Biochemist: The target is peptidyl-prolyl cis-trans isomerase C, with this sequence: MFKTAAAVHILVKHKEQAEDIIKQLNNGANFGALAKRYSSCPSAKKGGDLGEFKRGQMVPQFDKVAFSGELLVPHLVKTKFGWHVVKVLYRT

The starting binder is a nanobody, numbered sequentially along its chain: QLQLVESGGGLVQAGGSMRLSCAASGTISNYYMGWHRQAPGKQRELVAKIDDGSTYYDDSVKGRFTISRDNTKNTVYLQMNSLKVEDTAVYYCAAAIPVTNRPEYWGQGTQVTVSS

Modelled complex:
Amino acid sequence: MFKTAAAVHILVKHKEQAEDIIKQLNNGANFGALAKRYSSCPSAKKGGDLGEFKRGQMVPQFDKVAFSGELLVPHLVKTKFGWHVVKVLYRT
Amino acid sequence: QLQLVESGGGLVQAGGSMRLSCAASGTISNYYMGWHRQAPGKQRELVAKIDDGSTYYDDSVKGRFTISRDNTKNTVYLQMNSLKVEDTAVYYCAAAIPVTNRPEYWGQGTQVTVSS
């Protein structure tokens, strides 16, 4: 049904770092600020913003969350790149 | 936007060697970098990839090709030894962010022609 999603993410090496970031988000921390501070992905410069992407453009574990996960809440996702904290903004 | 420019291609006899270079317009240290190739009438295929200290090679090039990177020069290399006619292709440098299924940025390609 949905063909396009938009998301922000923070990529870190260790699970404990990702879990701490989620705790901070749940306590009201700004996602973009945490991404700029902690993310090892080039998207960190844009507050973790990945923009819009189509189904299959992201690795399978990320794609599943992007197109089936609850919107606007942080998700913890493991990929071959490390640990992602993902927030899905919208789908169309 | 990250721009990639390949150089070093050309004509080489079978059994010979060639080194390709890929100059990037910006910092590449956080990207997964790779070389792909496309032979006439075939699909583009991954040849070699280098990430945060790990390398991958297609079985057809293992032991003959070596990928390397110099993050201070924002440059990626492909050393190709023991070249075969089957290695004839356009070679593309590519960069991926660590979340995408396929590369986000591509160079224009450089032709490698291996003659017998």
């Amino acid at each position: 049904m949905f063909k396009t999603a938009a998301a922000v993410h923070i990529l870190v090496k260790h699970k404990e770092q990702a879990e701490d970031i989620i705790k901070q988000l749940n306590n009201g921390a700004n996602f973009g600020a945490l991404a700029k501070r902690y993310s090892s992905c080039p998207s960190a410069k844009k507050g973790g913003d990945l923009g819009e992407f189509k189904r299959g453009q992201m690795v399978p574990q990320f794609d599943k969350v992007a197109f089936s996960g609850e919107l606007l809440v942080p998700h913890l996702v493991k990929t071959k790149f490390g640990w992602h904290v993902v927030k899905v903004l919208y789908r169309t | 936007q990250l721009q990639l420019v390949e150089s070093g291609g050309g004509l080489v006899q079978a059994g010979g060697s060639m080194r390709l270079s890929c100059a990037a317009s910006g910092t590449i240290s956080n990207y997964y970098m790779g070389w792909h190739r496309q032979a006439p009438g075939k699909q583009r295929e991954l040849v070699a990839k280098i990430d945060d200290g790990s390398t991958y090679y297609d079985d057809s090039v293992k032991g003959r090709f070596t990928i390397s990177r110099d993050n201070t020069k924002n440059t990626v290399y492909l050393q190709m030894n023991s070249l075969k006619v089957e290695d004839t292709a356009v070679y593309y440098c590519a960069a991926a962010i660590p979340v995408t299924n396929r590369p986000e940025y591509w160079g224009q390609g450089t032709q490698v022609t291996v003659s017998s």

Structural biologist: All the structures and binding effects here are predicted by computer, and none is measured at the bench.

Biochemist: What does V99T, in the binder's CDR3, do to its affinity for the target?

Structural biologist: It lowers the predicted affinity, so the starting sequence remains the working design. Threonine keeps valine's branched shape but trades a methyl for a polar hydroxyl. Neither version can be placed reliably on the target, so there are no contacts to explain the drop.

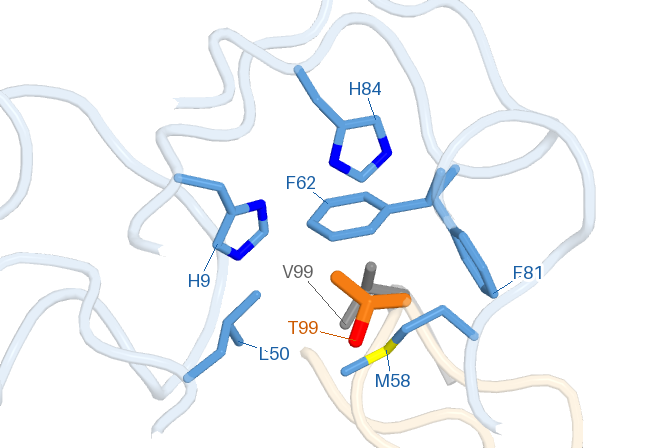
V99T, with the old side chain in gray, the new one in orange, and target residues H9, L50, M58, F62, F81 and H84 in blue. The close-ups each come from a single predicted structure, whose polar contacts are dashed; some don't hold up in repeat predictions, and the text doesn't count them.

Biochemist: Briefly, what is the expected effect of Y32W, in CDR1?

Structural biologist: It is expected to have little or no effect, and we keep tyrosine. With either aromatic side chain, the way the nanobody sits on the target is uncertain.

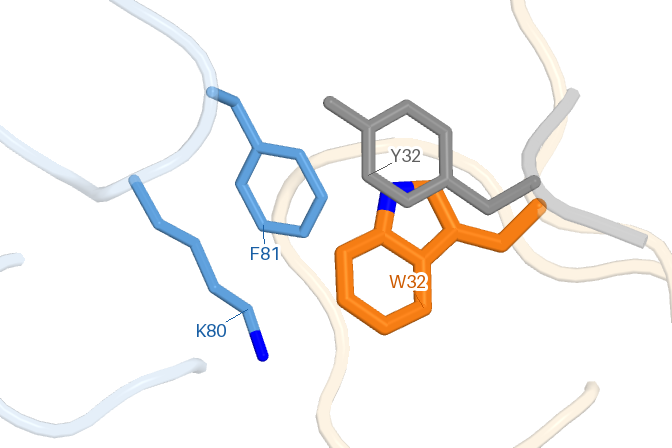
Y32W beside target residues K80 and F81.

Biochemist: What's the verdict on K49R, in CDR2?

Structural biologist: Neutral. Predicted binding is about the same, so lysine stays. Arginine preserves the positive charge, and the complex still has no dependable structure.

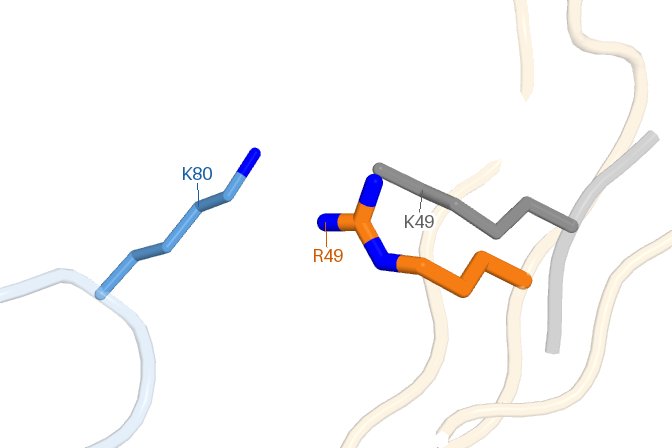
K49R with target residue K80.

Biochemist: Characterise the effect of D51W, also in CDR2.

Structural biologist: Very favourable: predicted binding improves greatly. The nanobody now takes up a defined position, with its W51 against target F81. A broad indole ring probably suits that aromatic surface much better than a small, charged aspartate, which prefers water. D51W joins the working design.

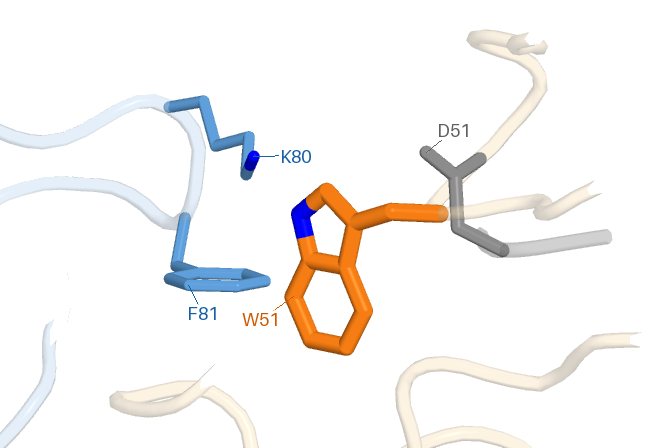
D51W near target residues K80 and F81.

Biochemist: With W51 in the binder, what does Y32W do to affinity?

Structural biologist: It lowers the computed affinity and is set aside. The binder's Y32 lies against target K80 and F81 and hydrogen-bonds to K80. Tryptophan touches both but loses the hydrogen bond, and its extra bulk seems to offer nothing in return. A swap that looks neutral in a poorly placed binder can carry a cost once the interface is defined.

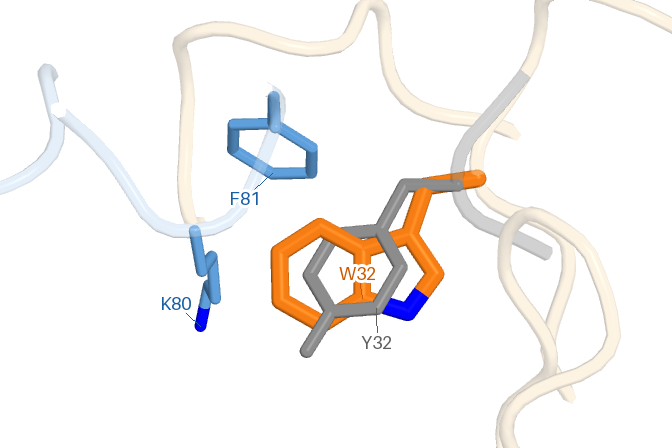
Y32W with the target's K80 and F81.

Biochemist: What effect should I expect from P98T, in CDR3?

Structural biologist: Expect much weaker binding, so proline stays. The binder's P98 nestles among target L11, C41, P42 and F81, whereas the threonine variant has no reliable placement. Proline's compact, nonpolar ring probably fits this patch while also restraining the loop's backbone.

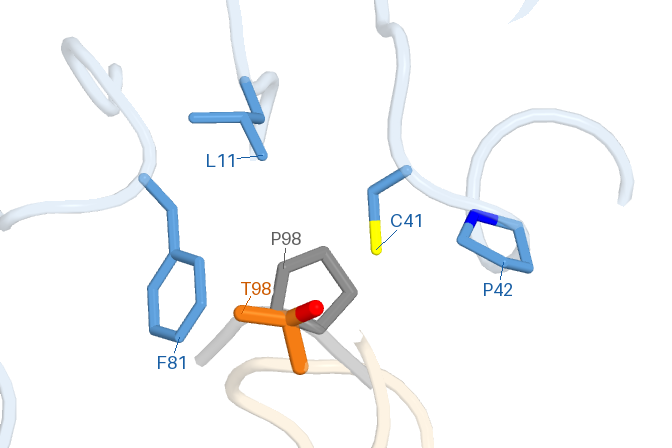
P98T among target residues L11, C41, P42 and F81.

Biochemist: What's the verdict on Y32I?

Structural biologist: Unfavourable, with weaker predicted binding, and we don't keep it. Isoleucine still touches target F81 but gives up the packing and hydrogen bond with target K80. CDR3 contacts shift too: binder T100 loses its hydrogen bond to the backbone of target Q57, while binder N101 settles against Q57 and bonds to the target backbone at G56 and Q57. Those gains apparently don't compensate.

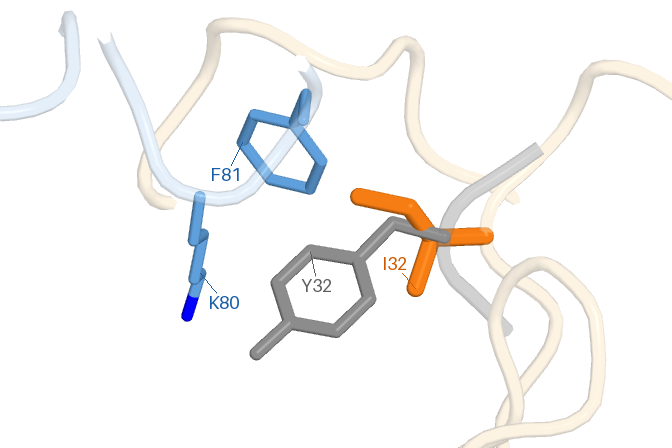
Y32I alongside target K80 and F81.

Biochemist: Characterise the effect of P98A on binding.

Structural biologist: Very unfavourable: modelled binding suffers badly, and the working design is unchanged. The contacts with target L11, C41, P42 and F81 give way to an uncertain complex. Alanine is small and nonpolar, which suggests that avoiding polarity isn't enough and that the ring's shape or rigidity matters.

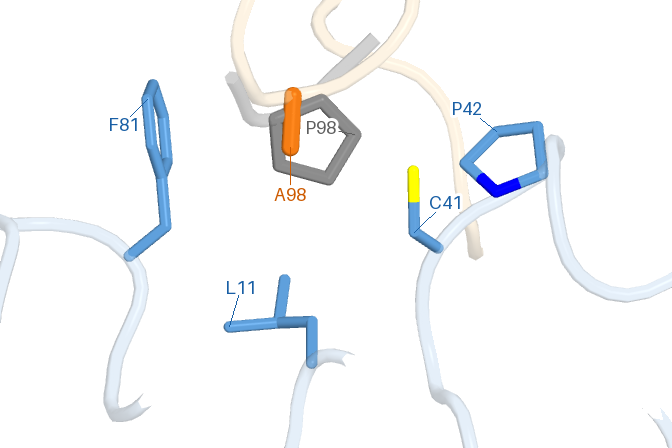
P98A with target L11, C41, P42 and F81.

Biochemist: What does Y32K do to affinity?

Structural biologist: It lowers predicted affinity sharply, so tyrosine remains. With lysine, the nanobody no longer has a clear position on the target. The swap puts a positive charge where tyrosine meets target K80 and F81, so repulsion and poorer nonpolar packing are both plausible causes.

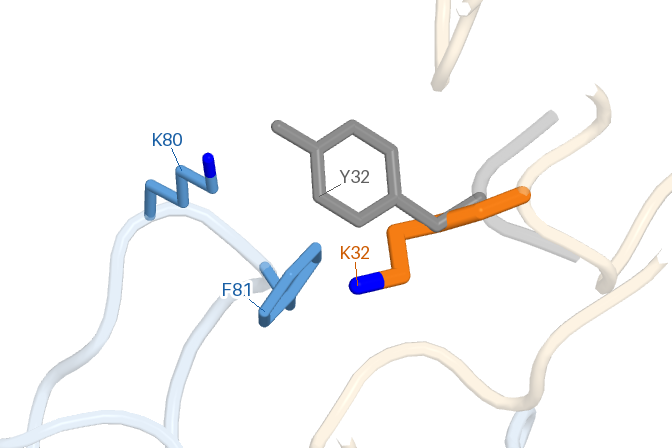
Y32K near target K80 and F81.

Biochemist: In short, what is the expected effect of K49D?

Structural biologist: It is expected to enhance binding. The binder's K49 sits close to target K80, positive beside positive. Aspartate makes no lasting contact of its own, so the benefit may come from removing that repulsion, which arginine would preserve.

Its neighbours may contribute as well. Binder W51 now reaches target L11 and hydrogen-bonds to the backbone of target F81, and binder D52 forms a salt bridge with target K13, although binder N30 loses a hydrogen bond to the backbone of target S40. The working design becomes K49D+D51W.

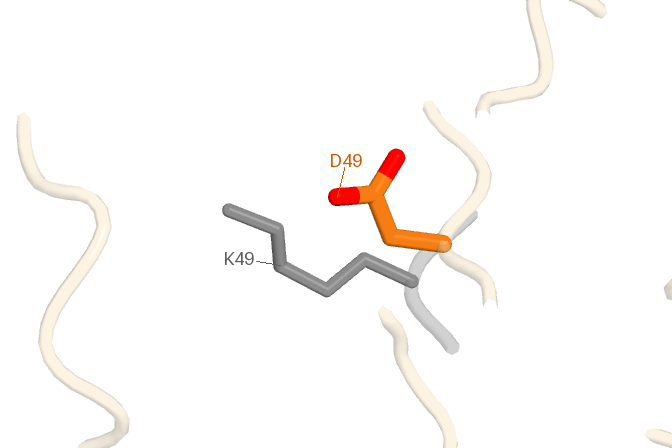
K49D, with no target residue near enough to draw.

Biochemist: What's the verdict on Y32L?

Structural biologist: Favourable: predicted binding improves, making the working design Y32L+K49D+D51W. Leucine rests against target F81 and gives up tyrosine's packing and hydrogen bond with target K80. Isoleucine does the same and fares worse than tyrosine, so contacts alone don't explain the gain. Leucine branches farther from the backbone and may fit better, but it is also tested with D49 in the binder, while isoleucine is tested with K49.

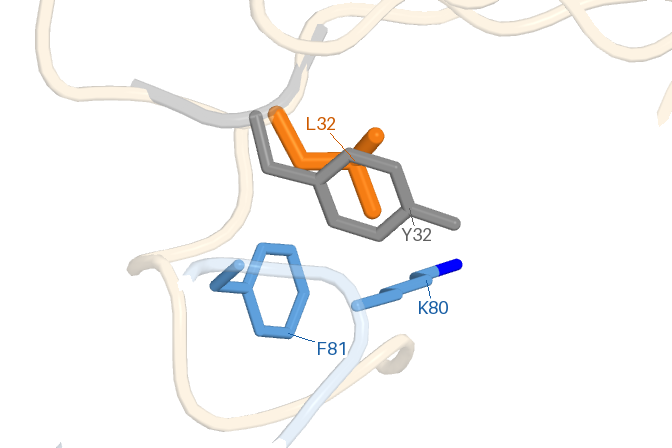
Y32L beside target K80 and F81.

Biochemist: Characterise the effect of A96G, in CDR3.

Structural biologist: Unfavourable: computed binding suffers, so alanine stays. Neither residue touches the target consistently, but contacts change farther along the loop. Binder T100 loses its hydrogen bond to the backbone of target Q57. Binder N101 lets go of target K80, instead lying against Q57 and bonding to the target backbone at G56 and Q57. Glycine's flexibility may let CDR3 slip into a less useful shape.

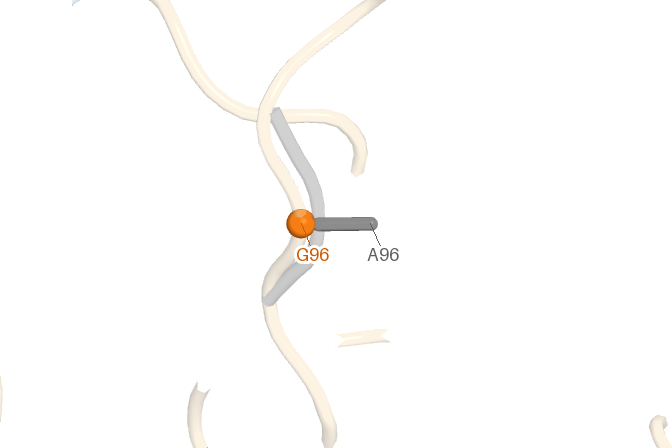
A96G, without any target residue close enough to show.

Biochemist: What does Y56D, in CDR2, do to affinity?

Structural biologist: Nothing meaningful; predicted affinity holds steady, and we keep tyrosine. Neither side chain has a persistent partner on the target. A salt bridge does appear between binder D49 and target K80, but an added charge pair need not help, perhaps because both partners must shed some water to form it.

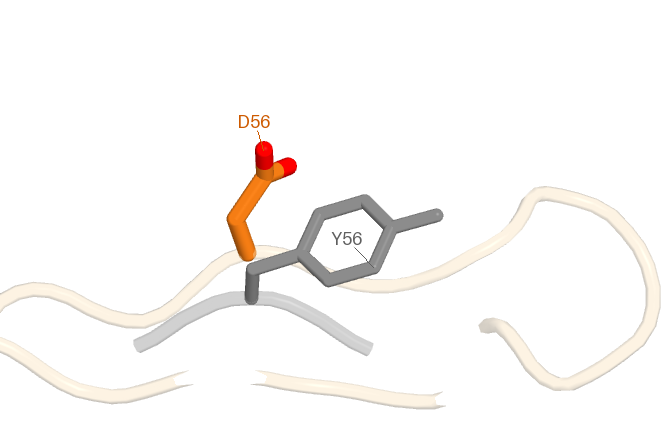
Y56D, with no target residue within drawing distance.

Biochemist: What is the expected effect of W51L?

Structural biologist: It is expected to diminish binding greatly, so tryptophan stays. Leucine still meets target F81, but loses both the contact with target L11 and the hydrogen bond to the F81 backbone. Being hydrophobic seems insufficient here, since leucine lacks the indole's reach and its NH donor.

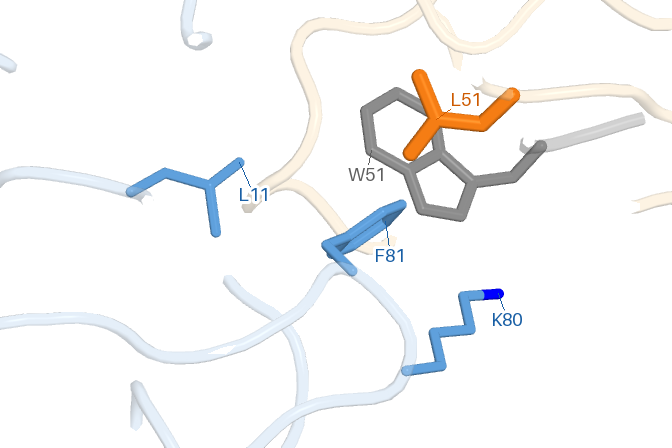
W51L with target residues L11, K80 and F81.

Biochemist: And the verdict on P98L?

Structural biologist: Unfavourable, with far weaker predicted binding, and the variant is dropped. Leucine keeps contact with target L11, C41 and F81, but not P42. So large a penalty with much of the packing retained suggests that proline's exact fit, or its hold on the backbone, is what counts.

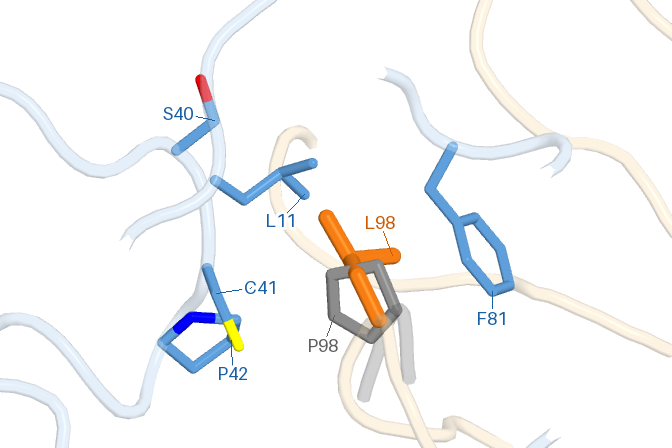
P98L among target L11, S40, C41, P42 and F81.

Biochemist: Characterise the effect of P98F.

Structural biologist: Strongly unfavourable: predicted binding falls steeply, and proline stays. In place of proline's packing against target L11, C41, P42 and F81, there is no trustworthy arrangement of the complex. Phenylalanine may be too bulky, and like threonine, alanine and leucine, it cannot restrain the backbone as proline does.

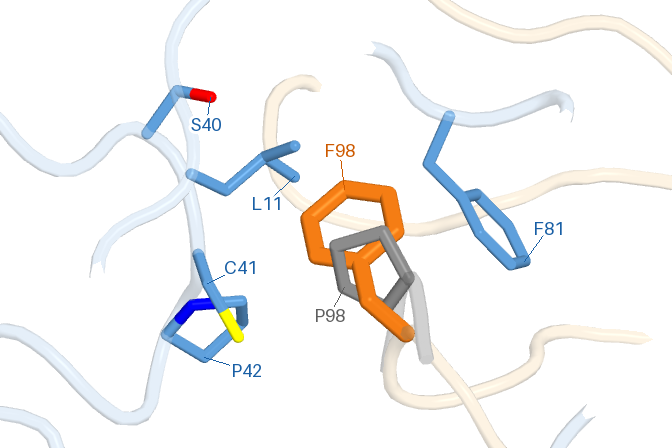
P98F with target residues L11, S40, C41, P42 and F81.

Biochemist: What does W51D do to the working design's affinity?

Structural biologist: It lowers modelled affinity greatly and isn't kept. Aspartate only grazes target F81, with no contact to target L11 and no hydrogen bond to the F81 backbone. In CDR3, binder T100 loses its bond to the backbone of target Q57, and binder N101 trades its bond with target K80 for bonds to the target backbone at G56 and Q57. The swaps at binder positions 32 and 49 apparently cannot make up for the missing tryptophan.

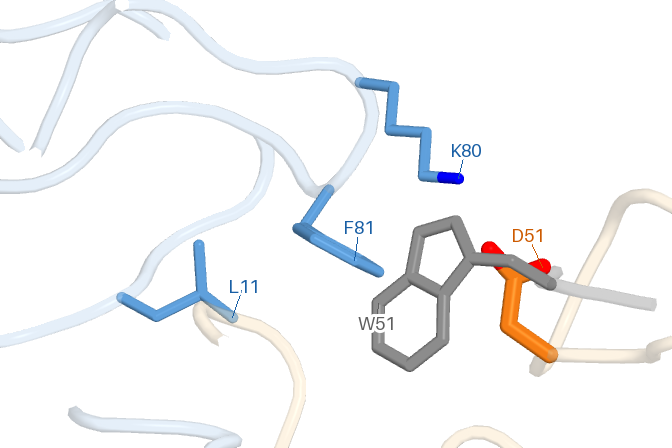
W51D near target L11, K80 and F81.

Biochemist: Which design comes out best overall?

Structural biologist: Y32L+K49D+D51W, which has a confidently modelled interface and is predicted to bind far better than the start: QLQLVESGGGLVQAGGSMRLSCAASGTISNYLMGWHRQAPGKQRELVADIWDGSTYYDDSVKGRFTISRDNTKNTVYLQMNSLKVEDTAVYYCAAAIPVTNRPEYWGQGTQVTVSS

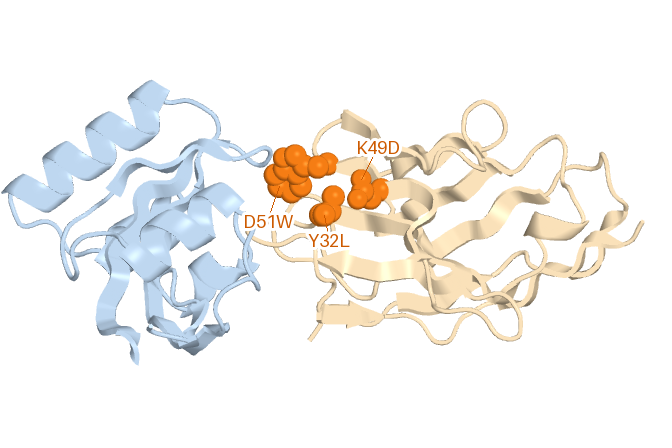
The whole final complex, with the target in pale blue, the binder in pale orange and the side chains that differ from the start as orange spheres.

Biochemist: So what does this target want from a binder?

Structural biologist: The predictions favour closely fitted nonpolar side chains around target F81. On the binder, that means tryptophan at 51, which also reaches target L11 and bonds to the target backbone, proline at 98, which also covers target L11, C41 and P42, and leucine at 32, at least alongside D49.

In the final model, binder V99 sits among target H9, L50, M58, F62 and H84 and pairs its backbone with target V59. That largely nonpolar setting may be why valine is favoured over threonine. Binder N30, Y31 and I97 gather around target P42, while binder T100 and R102 meet target Q57 and binder N101 bonds to target K80, though no swap tests those positions.

The predictions argue against lysine at binder positions 32 and 49, near target K80, against smaller side chains at 51, and against loosening CDR3 by putting glycine at 96 or replacing the proline at 98.